The target was a Roadblock/LAMTOR2 domain-containing protein from Pseudomonadota.

Target sequence: MSRSSELMKLPGTVAAGLFSRKGFLEEFEGTLTQAEAEEMAGLCAAITLTMEMQGRLLGRLADQSGWDDCYGWVTWGPEMSIVAIHDSLCVVQGGQASFNQLVKAMTESAGTEPVKPGGKGEPNADIG

Starting minibinder sequence: MKLILDGIEITVTIKLKSDEDSKYIIIQIKIKEGDEEEEFGFFWFFKPIPDPDEIDDEVEEVKSE

Co-folded model of the target and the binder:
């Protein structure tokens, strides 16, 4: 069973897929068409890149480490939400999603193919 | 933060957390017109990730503001 098929089991998930950092769709299942899934992969990669760039700026301005490594993100609207963790995405119907469960499960799924070297948090010194 | 234009009210709430346990930013946008209200949000997180058991609570907290 593919990672996308496993992600589809998460409550509220109507589409799930894997995408590269360059925005290529690598696998996909759910109610989106192939073209829609390809556009979603590009969008998710662009959002992740944007968040990484904003985090790098914030880390430099605040002289803090840890802001340069975007781990994931969630967006929600009136009807649907998108969760992206590492190289995976889930499209979730509103009102049925638990972001707790989604993020936890997607994090565990990503453990076999890390997008970035993991694990090096620095102590968060507040040097104002 | 609130912006009112032509009977449309837009409220933006920003929460930023940076400590030893988590680094994240939440942005909540509420758009209100009359009795109609829609909410959009964006929650991005960095290392160390927030406790997954708290994500729903953090989202609901900003929605209630």
């Amino acid at each position: 069973m593919s990672r996308s098929s496993e992600l589809m089991k998460l409550p509220g998930t109507v589409a799930a897929g894997l995408f590269s950092r360059k925005g290529f769709l690598e696998e996909f299942e759910g109610t989106l068409t192939q073209a829609e899934a390809e556009e979603m992969a590009g969008l998710c990669a662009a959002i992740t890149l944007t968040m990484e760039m904003q985090g790098r700026l914030l880390g430099r301005l605040a002289d803090q480490s840890g802001w340069d490594d975007c781990y994931g993100w969630v967006t929600w609207g009136p009807e649907m939400s998108i969760v992206a963790i590492h190289d995976s995405l889930c499209v979730v119907q509103g009102g049925q999603a638990s972001f707790n469960q989604l993020v936890k499960a997607m994090t565990e799924s990503a453990g076999t193919e890390p997008v970035k070297p993991g694990g090096k948090g620095e102590p968060n010194a507040d040097i104002g | 933060m609130k912006l009112i234009l032509d009977g449309i009210e837009i409220t933006v709430t920003i929460k930023l957390k940076s400590d030893e346990d988590s680094k994240y930013i939440i942005i909540q946008i509420k758009i209100k017109e009359g009795d109609e209200e829609e909410e959009f949000g964006f929650f991005w997180f960095f290392k160390p990730i927030p406790d997954p058991d708290e994500i729903d609570d953090e989202v609901e907290e900003v929605k209630s503001e």

Nothing was measured in the laboratory; every structure and outcome reported here was computed.

In the first step, Phe42→Trp/Phe43→Gln/Phe45→Leu/Phe46→Leu loosened the binder's predicted hold on the target and was discarded. Trp42, in the binder's fourth strand, gained contact with target Met51, and Gln43 kept its backbone pairing with target Val74. However, Leu45 no longer reached target Ile85, loop residue Leu46 lost target Trp67 and Asp69, and the binder shifted. The leucines may have filled these sites less well than the rings did.

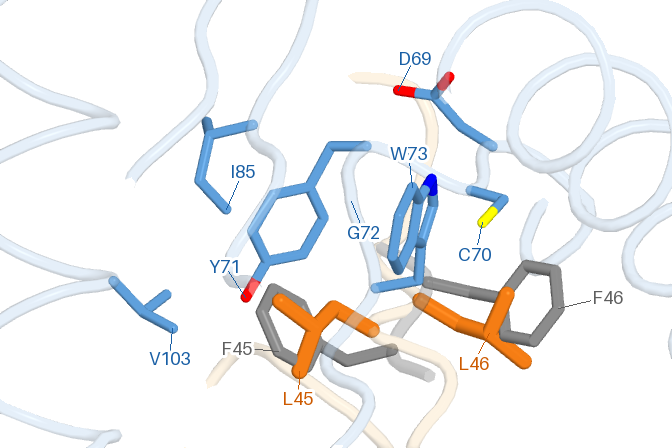
Phe45→Leu/Phe46→Leu beside target Asp69 to Trp73, Ile85 and Val103, with old side chains in gray, new ones in orange and target residues in blue. Only one of the repeated predictions is pictured each time, with dashes for its possible hydrogen bonds; the discussion ignores those that don't recur across predictions.

Leu16→Phe/Glu20→Gln was expected to make binding neither stronger nor weaker, and the parent sequence was retained. In the second strand, Phe16 packed against target Leu58 where leucine had met Trp67, apparently an even hydrophobic exchange. Loop position 20 had no stable target contact in either form.

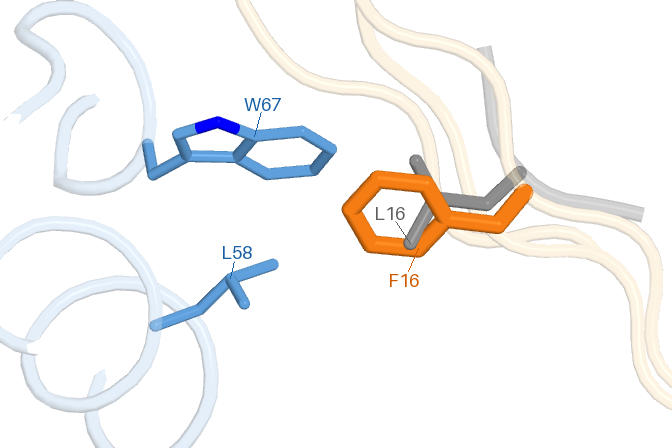
Leu16→Phe with target Leu58 and Trp67.

With Asp19→Asn/Phe46→Met, predicted affinity was maintained, and neither substitution was kept. Position 19 made no lasting contact. Met46 lost target Gly55 but preserved packing against Trp67, Asp69 and Cys70, suggesting that a long, flexible hydrophobic side chain could replace the ring. Binder Lys47 lost its salt bridge to target Asp69 without evident cost.

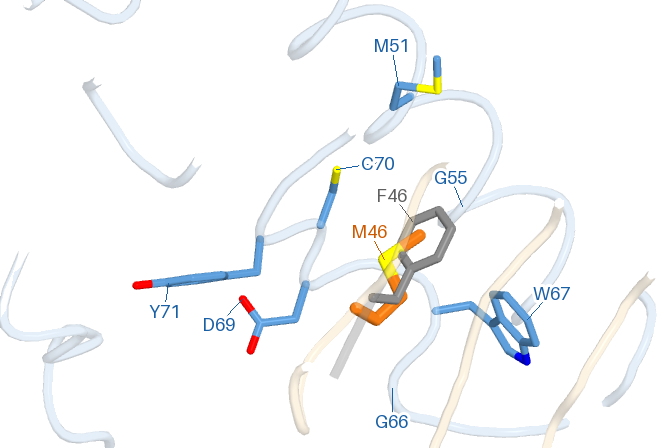
Phe46→Met among target residues including Gly55, Trp67, Asp69 and Cys70.

Lys23→Glu/Gly41→Ala was predicted to bind far worse than the parent sequence and was rejected. No reliable bound arrangement emerged, so the new contacts could not be read. Lys23, in the third strand, had rested on target Gly66 and Trp67, while Gly41, in the fourth, had hydrogen-bonded through its backbone to target Thr75 and Trp76. Either the charge reversal or a methyl group crowding the strand pairing could have been responsible.

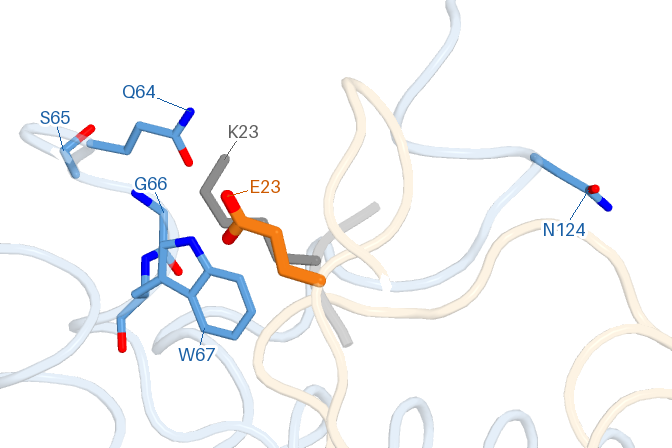
Lys23→Glu near target Gln64, Ser65, Gly66 and Trp67.

The Lys23→Arg/Phe46→Lys variant had lower computed affinity than the parent sequence and was set aside. Arg23 added hydrogen bonds to the target backbone at Ser65 and Gly66, as Lys46 did at Met51, Trp67 and Asp69. Yet position 46 lost its packing against target Gly55 and Cys70, and the new polar bonds may not have repaid the cost of placing a charge in a site suited to hydrophobic groups.

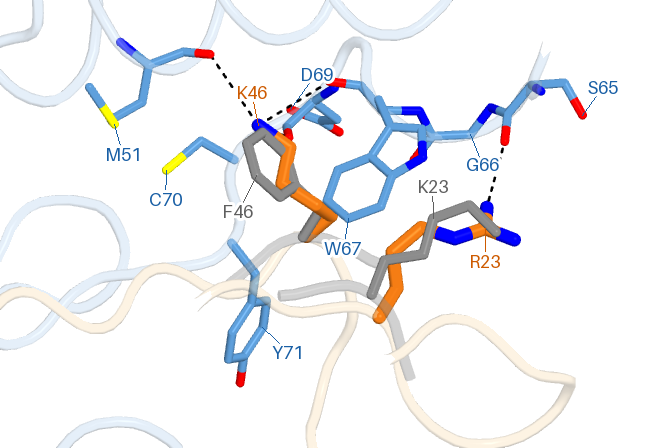
Phe46→Lys/Lys23→Arg with target Met51, Ser65, Gly66, Trp67, Asp69 and Cys70.

Relative to the parent sequence, Phe40→Tyr/Trp44→Phe gave a better predicted binder, which became the new parent. Both positions lay in the fourth strand. Tyr40 covered target Gly77 and Pro78 as before, whereas Phe44 reached target Ile47 and Trp73 in addition to Met51. The smaller ring may have seated more fully in this hydrophobic patch, although its effect was not isolated. Binder Glu39 also gained a hydrogen bond to target Trp76, and binder Lys47 a backbone bond to target Gly66.

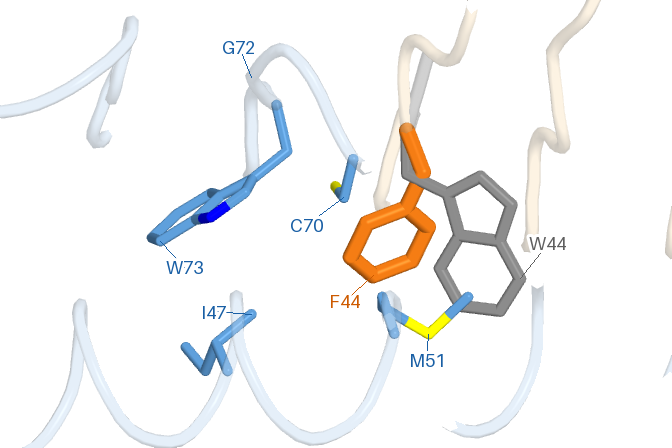
Trp44→Phe with target residues including Ile47, Met51 and Trp73.

Phe43→Met/Phe44→Glu weakened the modelled grip and was not kept. Met43 preserved the backbone bond to target Val74, but Glu44 lost target Ile47 and Trp73, retaining only Met51. A carboxylate is costly to shield from water, which made position 44 the likelier source of the decline.

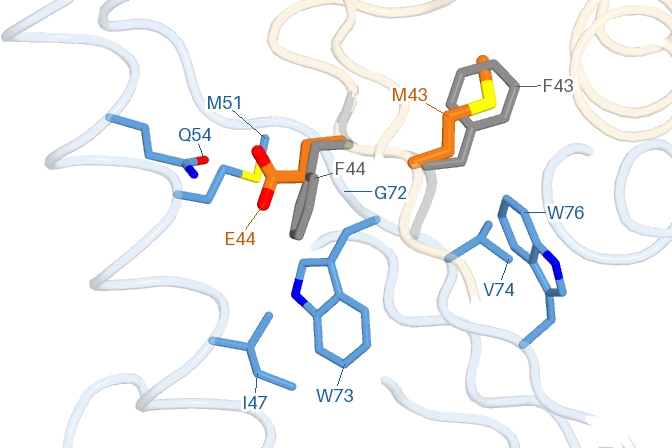
Phe44→Glu/Phe43→Met near target Ile47, Met51, Trp73, Val74 and Trp76.

There was reason to expect stronger binding from Glu39→Asn/Lys47→Asn/Ile49→Met/Val59→Ile, and all four substitutions entered the parent sequence. Asn39 kept the hydrogen bond to target Trp76 but not the packing. In the loop after the fourth strand, Asn47 exchanged the salt bridge with target Asp69 for a hydrogen bond and packed against Gly66, while Met49 stayed on target Tyr71. In the binder's helix, Ile59 presented a slightly larger hydrophobic group to target Trp76 and Phe99. The gain could not be assigned to any one change.

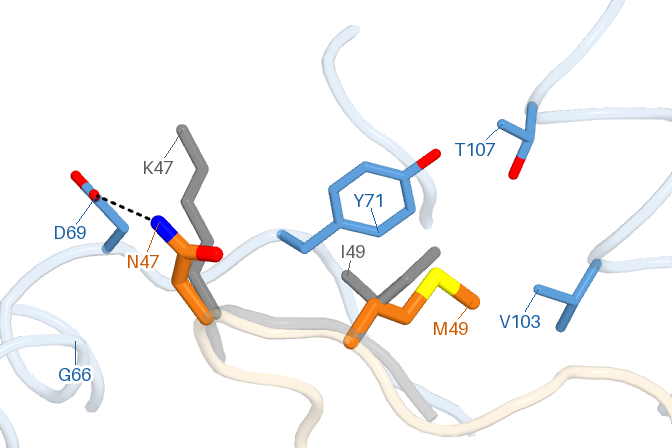
Lys47→Asn/Ile49→Met with target Gly66, Asp69, Tyr71, Val103 and Thr107.

Predicted affinity worsened with Lys23→Thr/Phe45→Arg, which was dropped. Thr23 still touched target Gly66 and Trp67 but lacked the lysine's hydrogen bond to the Ser65 backbone. Arg45 kept the strand pairing, yet its side chain lay against target Tyr71 instead of Gly72, Trp73, Val74, Ile85 and Val103. Vacating that largely nonpolar pocket was probably the greater loss.

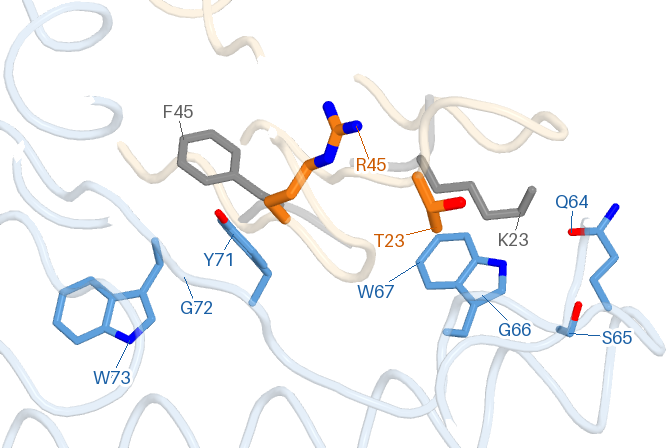
Phe45→Arg/Lys23→Thr with target Gln64 to Trp67 and Tyr71 to Trp73.

Ile25→Val/Asp53→Val was computed to be about equivalent to the parent sequence, which stayed in place. Val25, in the third strand, still met target Trp67. Val53, in the helix, kept the backbone hydrogen bond to target Asn100 but gave up the salt bridge to Lys104, implying that this ion pair contributed little.

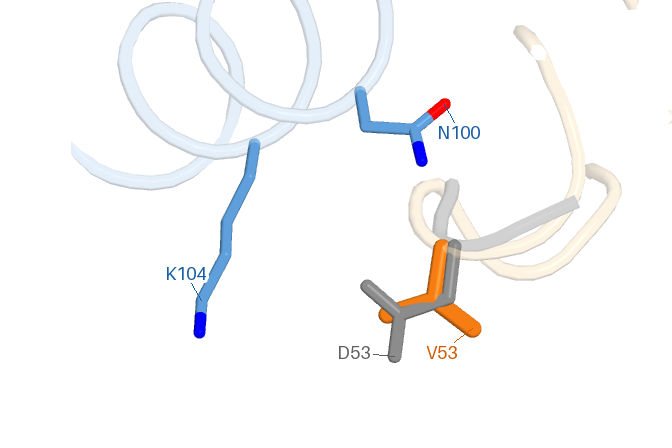
Asp53→Val with target Asn100 and Lys104.

The Pro52→Glu/Ile59→Thr variant fell far below the parent sequence in predicted affinity and was abandoned. In the helix, Glu52 gained a backbone bond to target Asn100 but lost proline's packing against Val103 and Lys104, and binder Asp53 lost its bonds to the target. Thr59 still touched target Trp76 and Phe99, though with a smaller, more polar group. Together, these changes probably weakened the helix's hydrophobic anchoring.

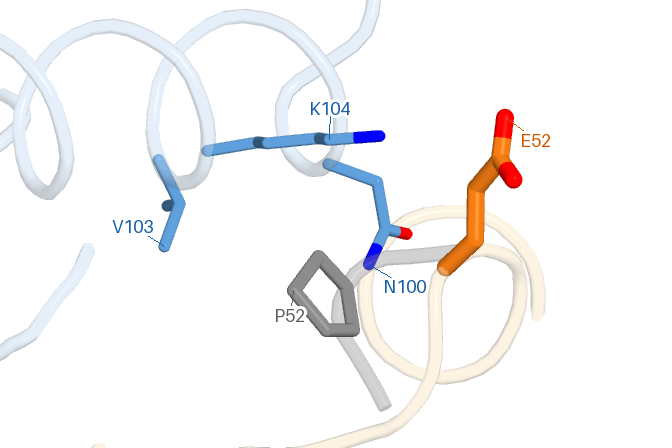
Pro52→Glu with target Asn100, Val103 and Lys104.

Gln28→Asn/Phe43→Met made the design a better predicted binder than the parent sequence and was carried forward. Gln28, in the third strand, had only grazed target Trp76, whereas the shorter Asn28 packed against it and formed a hydrogen bond, as binder Asn39 lost its own. Met43 kept its pairing with target Val74 and also met Trp76, as did binder Ile26. Closer enclosure of this indole plausibly explained the gain. Met43 had not made that contact alongside Glu44, so its packing appeared to depend on context.

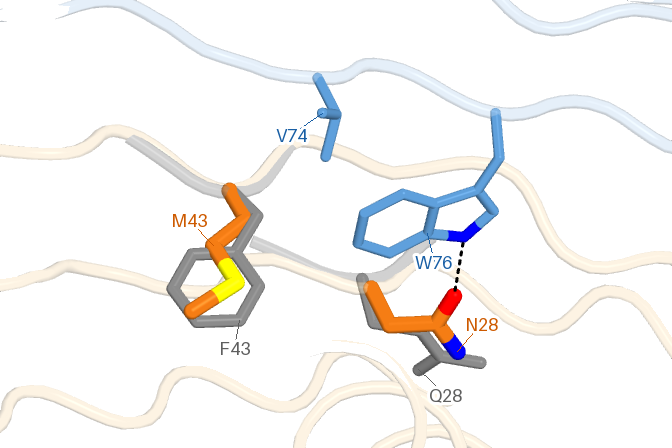
Phe43→Met/Gln28→Asn with target Val74 and Trp76.

Lys17→Val/Glu36→Asp left the predicted hold much as it was and was not adopted. Position 17, in the second strand, only brushed target Trp67 with either side chain, and position 36, in the fourth, had no persistent contact to lose.

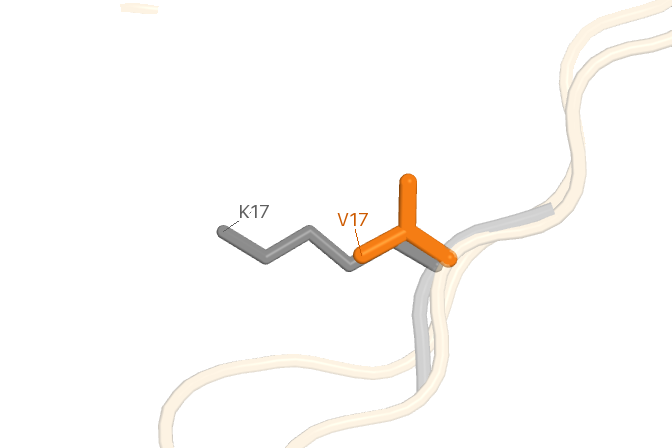
Lys17→Val, with no target residue near enough to be drawn.

Gly41→Met/Phe44→Leu was expected to weaken binding greatly and was discarded. Met41 packed against target Trp76 but lost the backbone bond to Thr75, while binder Ile26, Asn28 and Met43 lost interactions with that tryptophan. Leu44 retained target Met51 but not Trp73. As with alanine, a side chain at position 41 may have obstructed the close approach that glycine allowed, although the missing ring at 44 could also have contributed.

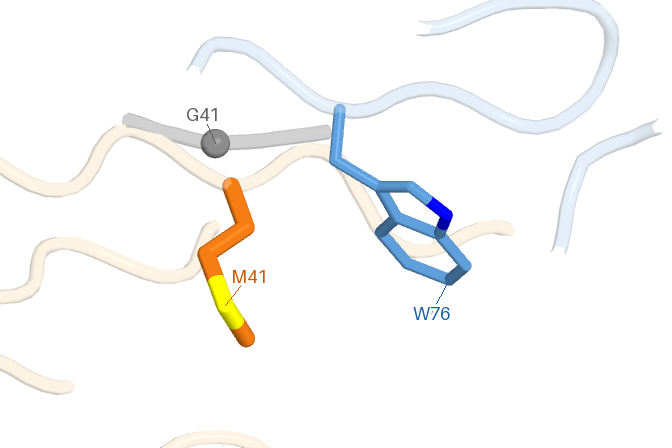
Gly41→Met with target Trp76.

With Lys23→Arg/Asn39→Leu/Tyr40→His/Ile55→Met, computed affinity declined, and the parent sequence stood. Arg23 added a hydrogen bond to the backbone of target Ser65, Leu39 remained peripheral, His40 stayed on target Gly77 and Pro78, and Met55 kept the helix's contacts with target Asn100 and Val103. These local contacts did not explain the result, although elsewhere binder Ile26 and Met43 lost their packing on target Trp76, and binder Phe42 on target Trp73.

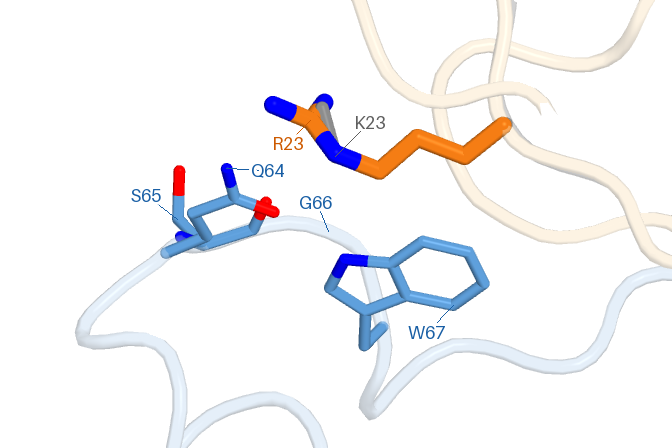
Lys23→Arg with target Gln64, Ser65, Gly66 and Trp67.

Phe45→Tyr/Lys63→Tyr was predicted to be far worse than the parent sequence and was rejected. Tyr45 touched the same target residues as phenylalanine, but brought a hydroxyl into the nonpolar pocket with no evident partner. Near the helix's end, Tyr63 replaced packing on target Trp76 with a hydrogen bond, while binder Ile26 and Asn28 lost interactions with that residue. Either an unsatisfied hydroxyl or disruption around the indole could have accounted for the fall.

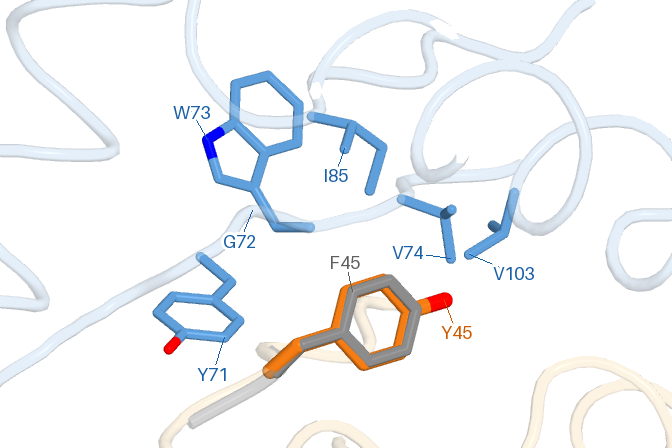
Phe45→Tyr with target Tyr71 to Val74, Ile85 and Val103.

The Lys17→Val/Glu38→Lys variant roughly matched the parent sequence in predicted affinity and did not replace it. Val17 again only skimmed target Trp67. Lys38, in the fourth strand, packed against target Pro78 as glutamate had, suggesting that this contact was indifferent to charge.

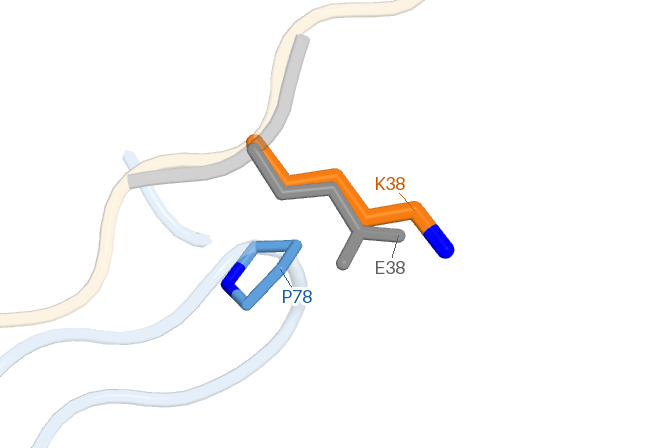
Glu38→Lys with target Pro78.

Relative to the parent sequence, Lys17→Val/Ser22→Ala gave an equivalent predicted binder and was not retained. Val17 remained marginal, and position 22, in the third strand, had no consistent target contact with or without its hydroxyl.

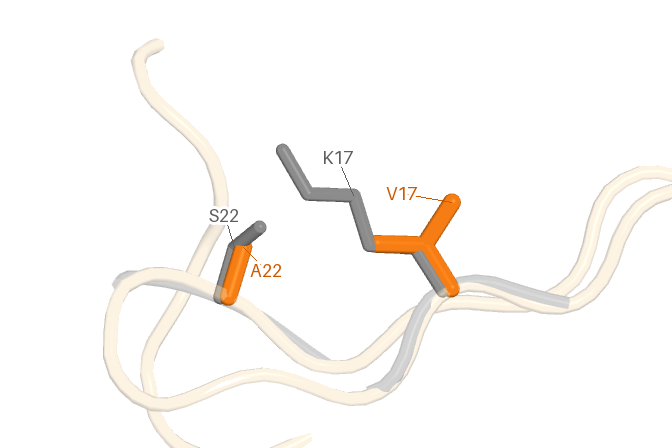
Lys17→Val/Ser22→Ala, with no target residue close enough to be shown.

Val12→Ile/Lys17→Val left the modelled hold essentially unchanged, and the parent sequence was kept. Position 12, in the second strand, did not steadily engage the target with either side chain, and Val17 again lay at the fringe of target Trp67.

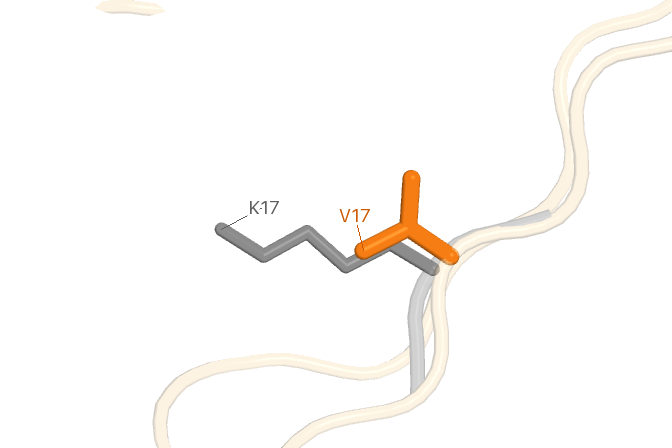
Lys17→Val, with no target residue within drawing range.

The best design overall emerged from the twelfth step and carried Gln28→Asn/Glu39→Asn/Phe40→Tyr/Phe43→Met/Trp44→Phe/Lys47→Asn/Ile49→Met/Val59→Ile. It was predicted to bind far better than the starting design, with a confidently modelled interface.

Final minibinder sequence: MKLILDGIEITVTIKLKSDEDSKYIIINIKIKEGDEEENYGFMFFFNPMPDPDEIDDEIEEVKSE

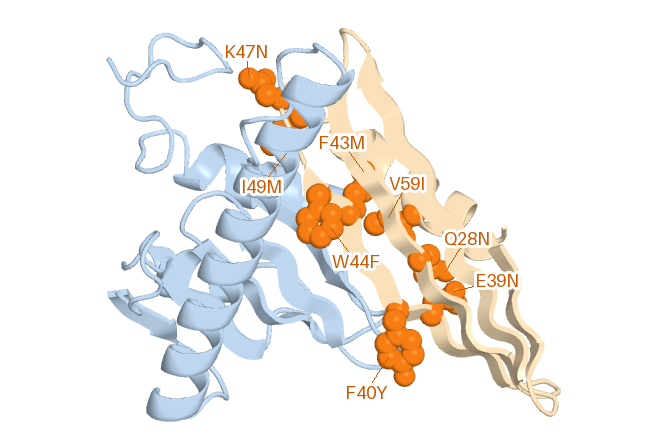
The whole final complex, with the target in pale blue, the binder in pale orange and side chains differing from the start as orange spheres.

Because substitutions were always made in groups, preferences at single positions remained inferences. The predictions favored a binder strand paired through positions 41, 43 and 45 with target Tyr71 to Trp76, with glycine at 41. They favored phenylalanine at 44 against target Met51 and Trp73, phenylalanine at 45 in the pocket lined by target Trp73, Val74, Ile85 and Val103, and phenylalanine or methionine at 46 against target Trp67 and Cys70. Target Trp76 was best surrounded by binder Ile26, Asn28, Met43, Ile59 and Lys63. In the binder's helix, Pro52, Ile55 and Ile59 supplied nonpolar packing against target Val103 and Phe99, while Asp56 hydrogen-bonded to target Ser98 to Asn100.

The predictions argued against any side chain at binder position 41, charges at 44 to 46, leucine or tyrosine at 45, and polar replacements at 52 and 59. Every variant that replaced binder Lys23 also fared worse, whereas the salt bridges from 47 and 53 appeared dispensable. Overall, they favored intact strand pairing and well-fitted hydrophobic side chains over additional polar bonds.